# Side-chain swaps in a nanobody against a PIN family protein

The target is a bacterial putative toxin-antitoxin system toxin component of the PIN family.

Target sequence: MNIVLDTNVFISAVLWTGLPHEALKLIFASFQLVQSPETLVELENVLKRKKFQEILLKRNLDVGTIMKSLLMQCEVYTVSANTKRKMNTISIDDTDDLIFIGLALEAHAKYIVSGDEHLLKLKRTFDIDILTVQQFLGKSKS

Starting nanobody (VHH), numbered sequentially along the chain: QVQLVESGGGLVQPGRSLRLSCAASGYDLSIANTAWYRQAPGKQRELVASIPVLLLPEYADSVKGRFTISRDNGKNTVYLQMNSLKPEDTAVYYCNVGKLGYWGQGTQVTVSS

The two are predicted to dock like this:
């Protein structure tokens, strides 16, 4: 089963202990993490922000290492024109969040796991459930 | 050609420390999930510690709080710091890149008075 993580959930999972970290462990063990060129570019750009660089240095990590390791463990989907046409039917407050929906549609993802209120307001789109980290962990235990 | 070379083993008294090194050539450990295993005579090989790239390190219950796995990407090397050593830690310790199935030749650790 394919899972989409929003960028901030992924970064939290890699950098700190907590529910996002537990979710990423479960995804690597029992699911398939997916990415698109658009989500990879956003992740790389966010990781390069100054506030993350100190934490990465303490962890003896850099952005390139994270991106290379992610690419070895995820499947990458190019969002097709057909999928982009489907996305035009979606009403969402923040159009920057459309990249996660486009990926989920193209990859036939079961869940989008997010802390973003704009995505979470949709709750469900095109048979894709949009969950908090806590909701995802609760469903995967049963 | 991928090679993993373990070093730093030896004979030590109980309660002492050792630091094991796993140096790699032909492969980049900075993007690899690397682990230490050990095998005592007559026993099956067991996982001691692992250091994934995207997750926090994990440890066998028998070594938690005493052993620390770490990496130095500049030296392409993974370490196992072993503190408060006990006779039951006596084994050959192996470095492993699990996904690719590469193993080193091992380094002997003997904890004895």
């Amino acid at each position: 089963m394919n899972i989409v993580l929003d960028t901030n959930v992924f970064i939290s999972a890699v950098l700190w202990t907590g529910l996002p970290h537990e979710a990423l462990k479960l995804i690597f063990a029992s699911f398939q993490l997916v990415q698109s060129p658009e989500t990879l570019v956003e992740l790389e750009n966010v990781l390069k922000r100054k506030k993350f660089q100190e934490i990465l240095l303490k962890r003896n990590l850099d952005v390139g290492t994270i991106m290379k390791s992610l690419l070895m463990q995820c499947e990458v989907y190019t969002v097709s024109a057909n999928t982009k046409r489907k996305m035009n039917t979606i009403s969402i407050d923040d159009t920057d969040d459309l990249i996660f929906i486009g990926l989920a549609l193209e990859a036939h993802a079961k869940y989008i796991v997010s802390g973003d209120e704009h995505l979470l307001k949709l709750k469900r789109t095109f048979d894709i459930d949009i969950l908090t980290v806590q909701q995802f962990l609760g469903k995967s235990k049963s | 050609q991928v090679q993993l070379v373990e070093s730093g083993g030896g004979l030590v008294q109980p309660g002492r420390s050792l630091r094991l090194s796993c140096a790699a050539s032909g492969y980049d450990l900075s993007i690899a999930n690397t682990a230490w295993y050990r095998q005592a005579p007559g026993k099956q090989r067991e996982l001691v510690a692992s250091i994934p790239v995207l997750l926090l390190p994990e440890y066998a219950d028998s070594v938690k709080g005493r052993f620390t796995i770490s990496r130095d990407n500049g030296k392409n090397t993974v370490y196992l710091q072993m503190n408060s050593l006990k006779p039951e830690d006596t084994a050959v310790y192996y470095c492993n890149v699990g996904k690719l199935g590469y193993w080193g030749q091992g380094t002997q650790v003997t904890v004895s008075s």

All structures and binding outcomes here are computed from modeled complexes, not measured.

## 1. V53A

This swap shortens the binder's Val53, a CDR2 residue that rests against target Ser69. The candidate scores below the starting design, which remains the incumbent. No reliable binding pose emerges, so the explanation is an inference: alanine may be too small to maintain the contact.

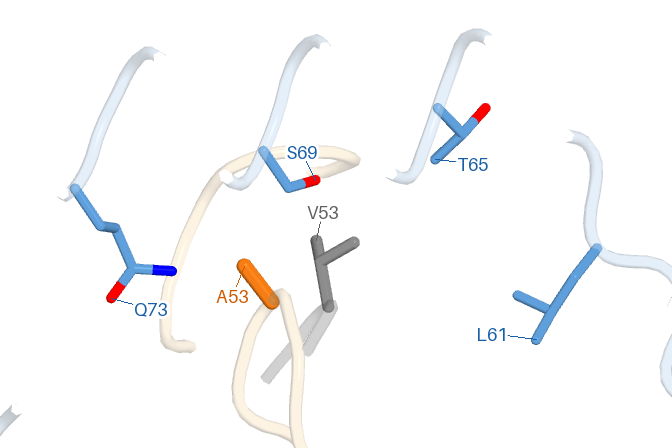
V53A near target Leu61, Thr65, Ser69 and Gln73, with the old side chain in gray, the new one in orange and target residues in blue. Each close-up shows one of several predicted models, with close polar atoms joined by dashes; only those that persist from model to model count as bonds in the text.

## 2. S30G+L54E

In CDR1, Ser30 only grazes target Thr65. In CDR2, Leu54 nestles among target Phe10, Val14, Phe28, Ile66, Ser69 and Leu70. The pair is predicted to weaken binding, and its placement on the target is uncertain. Burying a carboxylate in such a hydrophobic pocket is a plausible cost, although glycine could also loosen CDR1.

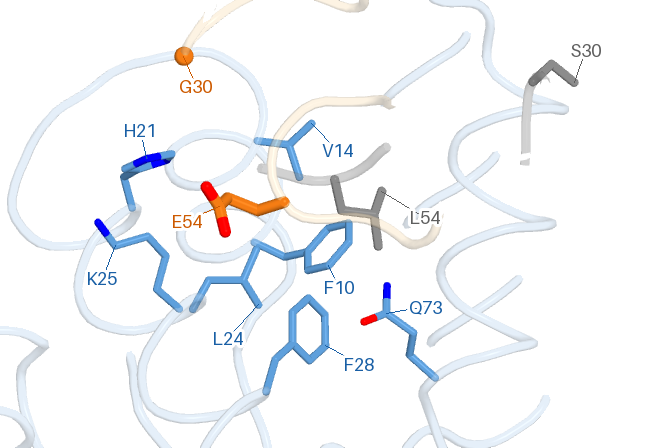
L54E and S30G, with target residues including Phe10, Val14, Leu24 and Phe28.

## 3. V53H+L56Q

Both swaps fall in CDR2, where Val53 meets target Ser69 and Leu56 lies against target Thr17, His21 and Arg59. Predicted affinity is lower than the incumbent's. The new contacts cannot be assigned, but each swap trades an aliphatic side chain for a more polar one, so either could sacrifice nonpolar packing.

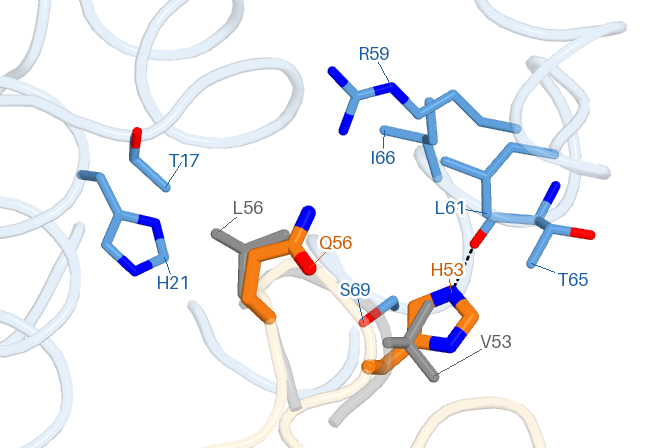
L56Q and V53H, with target residues including Thr17, His21, Arg59 and Ser69.

## 4. L56M+K99L

Methionine replaces Leu56 beside target Thr17, His21 and Arg59, while leucine replaces Lys99, a CDR3 residue that just brushes target Met72. The combination is predicted to be deleterious and gives no dependable pose. It adds flexibility at one site and removes a charge at the other, and their effects cannot be separated.

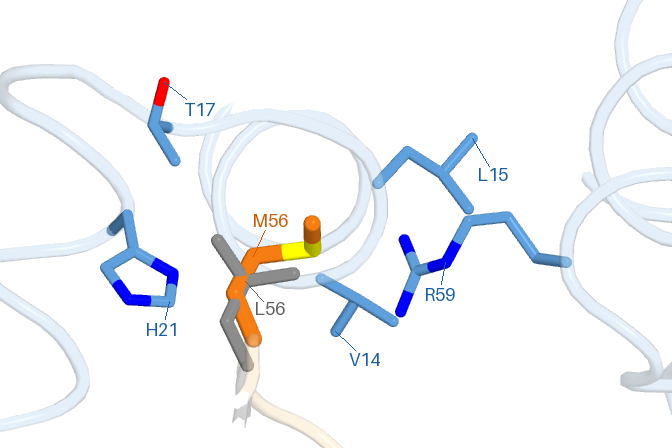
L56M beside target Val14, Leu15, Thr17, His21 and Arg59.

## 5. L54M

Here Leu54 changes alone, in the pocket lined by target Phe10, Val14, Phe28 and their neighbors. The swap is predicted to weaken binding, and the model cannot place the nanobody with confidence. Since methionine is also hydrophobic, the pocket seems to favor leucine's compact, branched shape over a longer, more flexible chain.

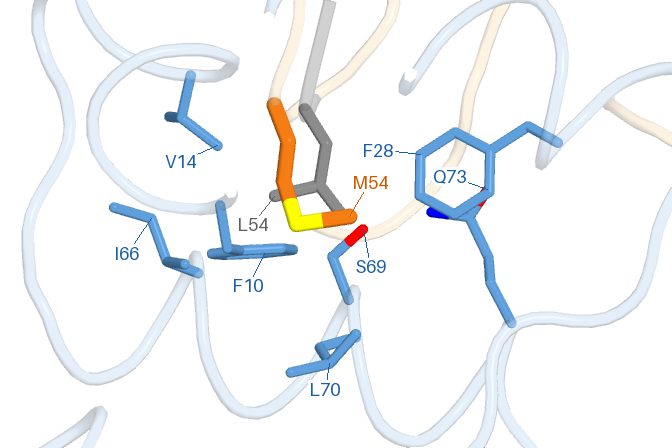
L54M among target residues including Phe10, Val14, Phe28, Ile66 and Leu70.

## 6. L54R+L56A

Arginine takes the place of the pocket-filling Leu54, and alanine trims Leu56 where it meets target Thr17, His21 and Arg59. This candidate scores below the incumbent, with no convincing bound arrangement. A charge in the nonpolar pocket, lost packing at position 56, or both could be responsible.

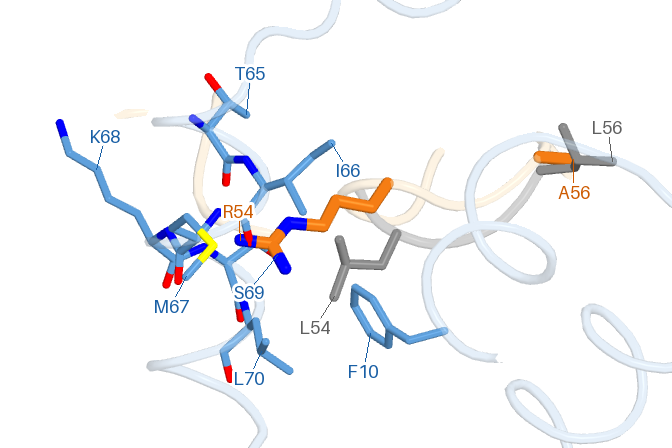
L54R and L56A laid onto the incumbent's pose, with target residues including Phe10, Ile66, Ser69 and Leu70.

## 7. I31K

The binder's Ile31, in CDR1, leans on target Lys68 and Met72. With lysine there, predicted affinity is lower. The pose is unresolved, but the chemistry suggests a reason: isoleucine suits methionine and the hydrocarbon stem of Lys68, whereas a second lysine would bring like charges together.

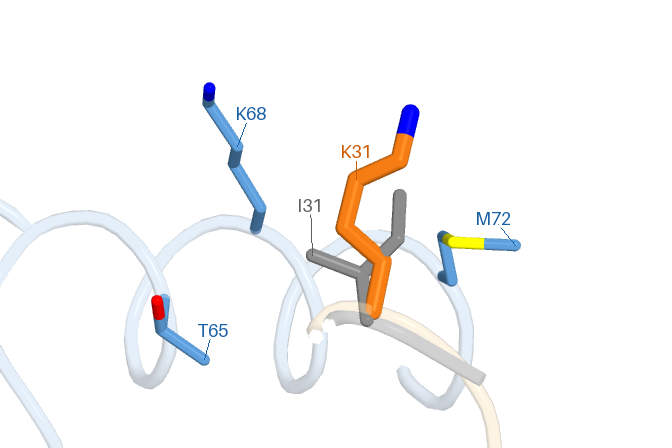
I31K next to target Thr65, Lys68 and Met72.

## 8. I31N+L55F

Ile31, against target Lys68 and Met72, becomes asparagine. Leu55, a CDR2 residue tucked against target His21, Leu24, Lys25 and Phe28, becomes phenylalanine. Together they are predicted to be deleterious, and neither new side chain can be located reliably. The amide may pack poorly against methionine, or the ring may crowd its site.

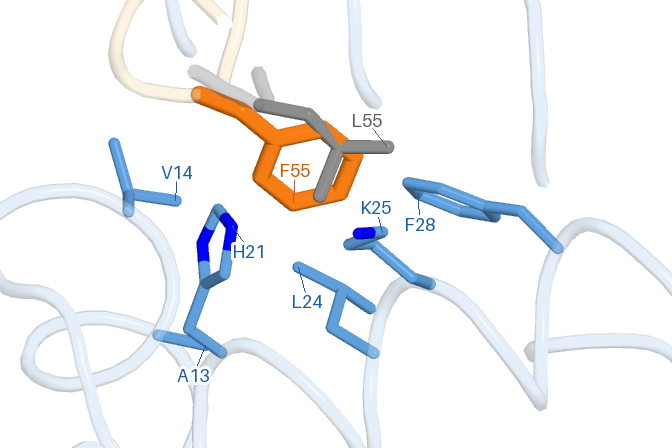
L55F with target residues including His21, Leu24, Lys25 and Phe28.

## 9. V53I+K99I

Isoleucine replaces both Val53, which contacts target Ser69, and Lys99, which lightly touches target Met72. The candidate scores below the incumbent, still the starting design. Without a trustworthy pose the cause stays open: position 53 may have little spare room, or losing the CDR3 lysine may matter.

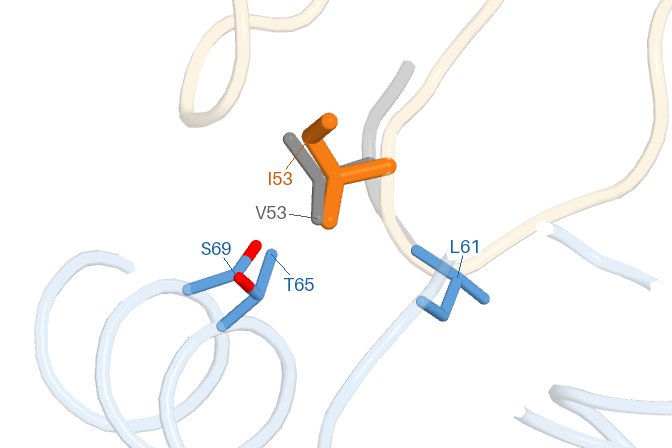
V53I near target Leu61, Thr65 and Ser69.

## 10. A32V+L56R

Ala32 in CDR1 has no consistent contact with the target, while Leu56 lies against target Thr17, His21 and Arg59. This pair is predicted to strengthen binding, and both swaps carry forward in the new incumbent.

Arg56 keeps leucine's packing partners and adds a hydrogen bond to the backbone of target Leu15. Its long stem can supply nonpolar contact while its tip donates the bond, which may outweigh the nearby positive charge of target Arg59. Val32 makes no consistent contact here, but it could influence the loop's shape, so neither swap earns sole credit.

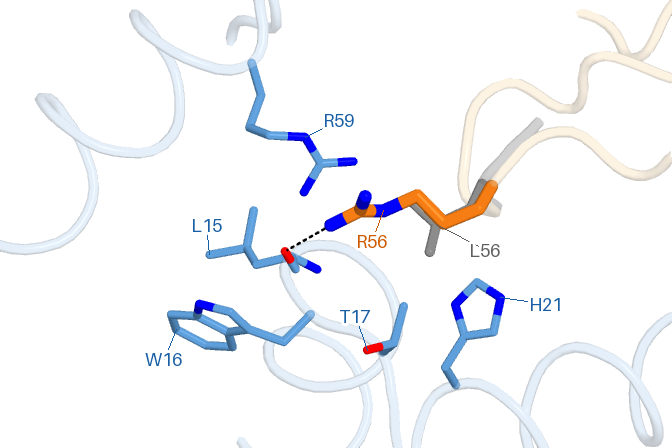
L56R beside target Leu15, Trp16, Thr17, His21 and Arg59.

## 11. I31K+L54T

In the new incumbent, Ile31 contacts target Lys68 and Ser69 and forms a backbone hydrogen bond to Ser69. It becomes lysine, while Leu54 in the hydrophobic pocket becomes threonine. Predicted affinity is far lower, and no clear pose forms. Lysine was already unfavorable alone, and the smaller, polar threonine probably underfills the pocket.

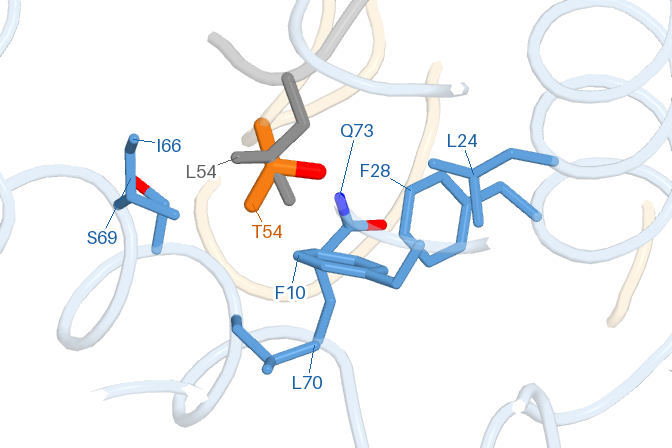
L54T among target residues including Phe10, Phe28, Ile66 and Leu70.

## 12. Y27R+L54Y

Tyr27 in CDR1, which only skims target Met72, becomes arginine, and tyrosine replaces Leu54 in the pocket around target Phe10 and Phe28. The candidate scores far below the incumbent. Its binding geometry is uncertain, though a bulky ring with a hydroxyl may fit the pocket badly. Losing Tyr27 could also disturb CDR1.

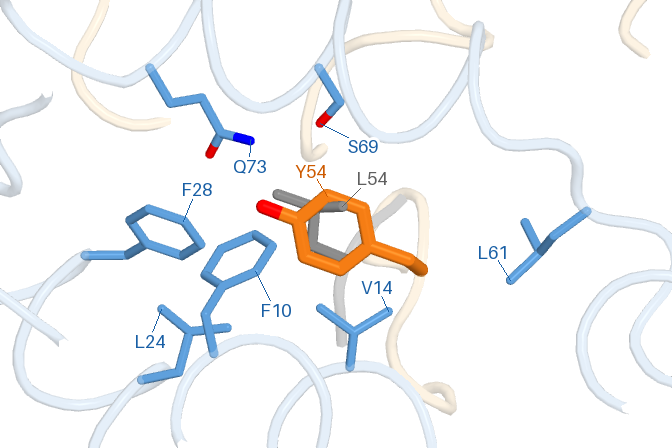
L54Y with target residues including Phe10, Val14, Phe28 and Ser69.

## 13. I31P

Proline replaces Ile31, which sits against target Lys68 and Ser69 with a backbone hydrogen bond to the latter. The swap is predicted to be strongly beneficial, and this candidate becomes the incumbent.

Pro31 retains those contacts, including the hydrogen bond, and also packs against target Met72. As the only change, it accounts for the gain. Its ring restricts the backbone, so a likely explanation is that it holds CDR1 in a suitable shape while offering a compact nonpolar surface to the target helix.

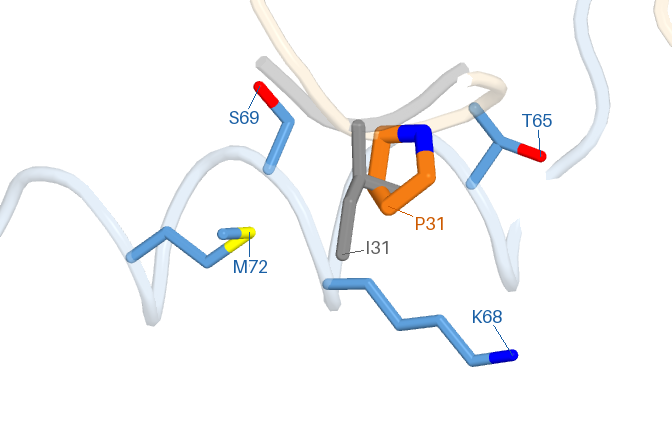
I31P beside target Thr65, Lys68, Ser69 and Met72.

## 14. P31E+V53L

Glutamate replaces Pro31, which meets target Lys68, Ser69 and Met72, and leucine replaces Val53 beside target Ser69. The pair is predicted to weaken binding greatly. Glutamate could in principle pair with Lys68, but there is no reliable pose to support that. Losing proline's rigidity and enlarging position 53 are both plausible costs.

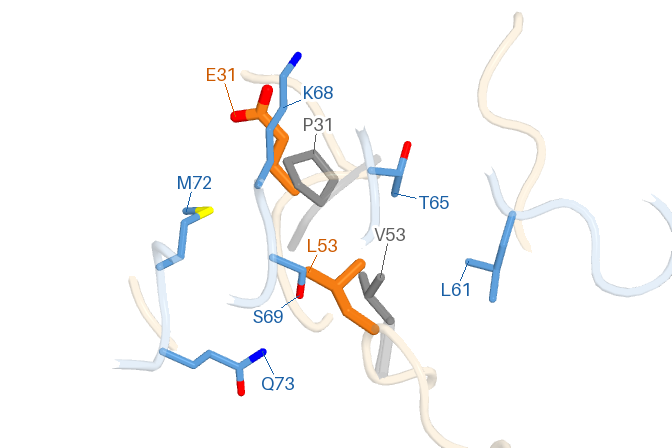
P31E and V53L laid onto the incumbent's pose, with target residues including Thr65, Lys68, Ser69 and Met72.

## 15. L55M

Leu55, in contact with target His21, Leu24, Lys25 and Phe28, changes to methionine. The candidate scores far below the incumbent. Met55 touches the same residues, so the contacts alone do not explain the drop. Leucine may fit more snugly, or lose less conformational freedom on binding.

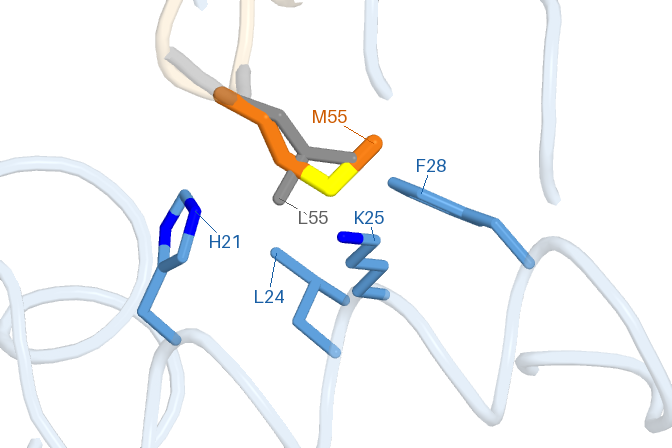
L55M against target His21, Leu24, Lys25 and Phe28.

## 16. S30A+V53N

Ser30, in marginal contact with target Thr65, becomes alanine, and Val53, against target Ser69, becomes asparagine. Predicted affinity is much lower, with the complex poorly defined. Asparagine may give up water without finding a good hydrogen-bonding partner, although the loss of serine's hydroxyl cannot be ruled out as a cause.

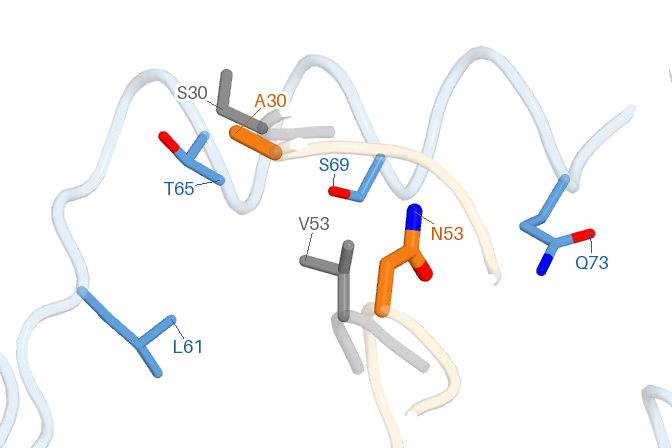
V53N and S30A near target Leu61, Thr65, Ser69 and Gln73.

## 17. L54W+L55S

Tryptophan replaces Leu54 in the hydrophobic pocket, and serine replaces Leu55 against target His21, Leu24, Lys25 and Phe28. These swaps are predicted to be highly deleterious, and the nanobody finds no convincing placement. Tryptophan may overfill one site while serine leaves the other largely empty.

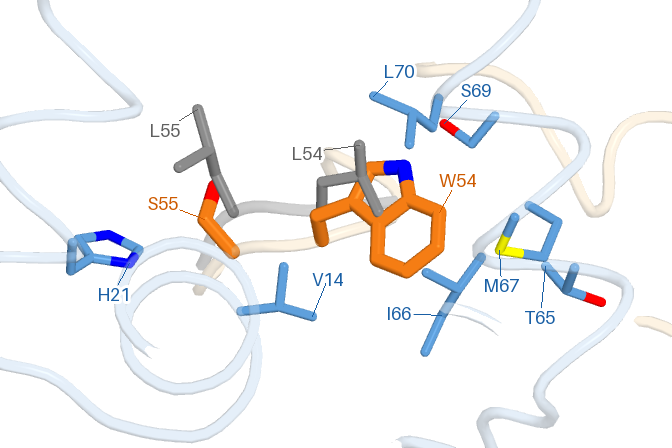
L54W and L55S laid onto the incumbent's pose, with target residues including Val14, His21, Ile66 and Leu70.

## 18. S30I+L55F

Ser30, at the edge of target Thr65, becomes isoleucine, and Leu55 becomes phenylalanine beside target His21, Leu24, Lys25 and Phe28. The result scores far below the incumbent, and its contacts remain undetermined. Both candidates carrying Phe55 lose, which suggests a poor fit for the ring, though neither tests it alone.

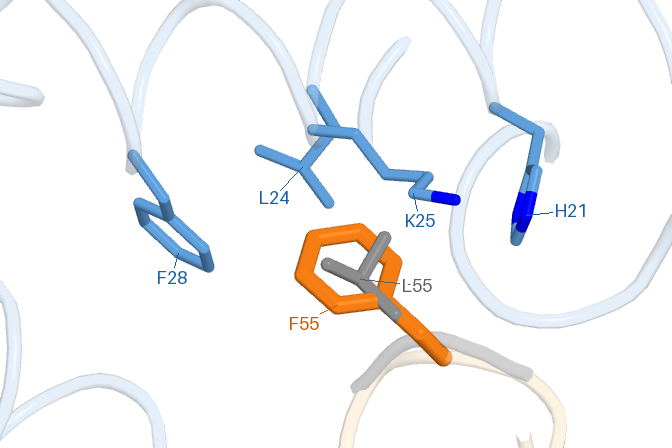
L55F beside target His21, Leu24, Lys25 and Phe28.

## The best design and what the target favors

The best design is candidate 13, carrying I31P+A32V+L56R. It scores far above the starting design, and its predicted interface is moderately confident.

Final sequence: QVQLVESGGGLVQPGRSLRLSCAASGYDLSPVNTAWYRQAPGKQRELVASIPVLLRPEYADSVKGRFTISRDNGKNTVYLQMNSLKPEDTAVYYCNVGKLGYWGQGTQVTVSS

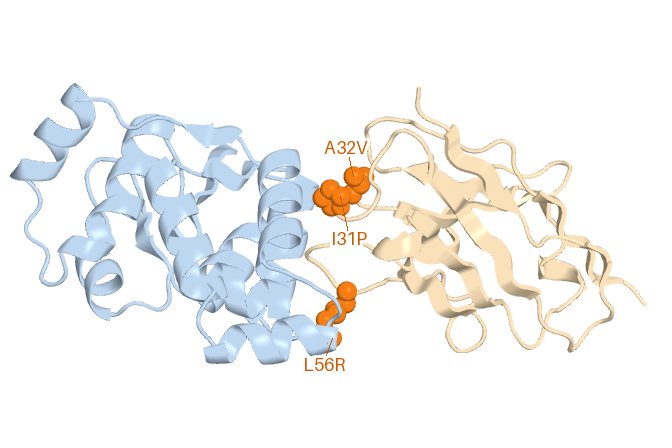
The final complex, with the target in pale blue, the binder in pale orange and side chains that differ from the start as orange spheres.

In the models, CDR2 carries most of the interface. The predictions favor leucine at binder position 54, in the pocket of target Phe10, Val14, Phe28, Ile66, Ser69 and Leu70, and again at 55, against target His21, Leu24, Lys25 and Phe28. Even methionine lowers predicted affinity at either site. Valine is preferred at 53, beside target Ser69, although only alanine is tested there in isolation. The binder's Glu58 forms a salt bridge with target Lys25 in both the starting and final models, but is never varied.

The predicted gains come from around that core. Position 31 favors a rigid, nonpolar proline against target Lys68, Ser69 and Met72. Arginine at 56, long enough to reach the backbone of target Leu15, is favored together with Val32, which contacts target Met72 in the final model.

The predictions argue against lysine at 31 and against shrinking Val53. With less certainty, because the swaps come in pairs, they also disfavor charged, polar or aromatic residues at 54, serine or phenylalanine at 55, larger or polar residues at 53, and asparagine or glutamate at 31.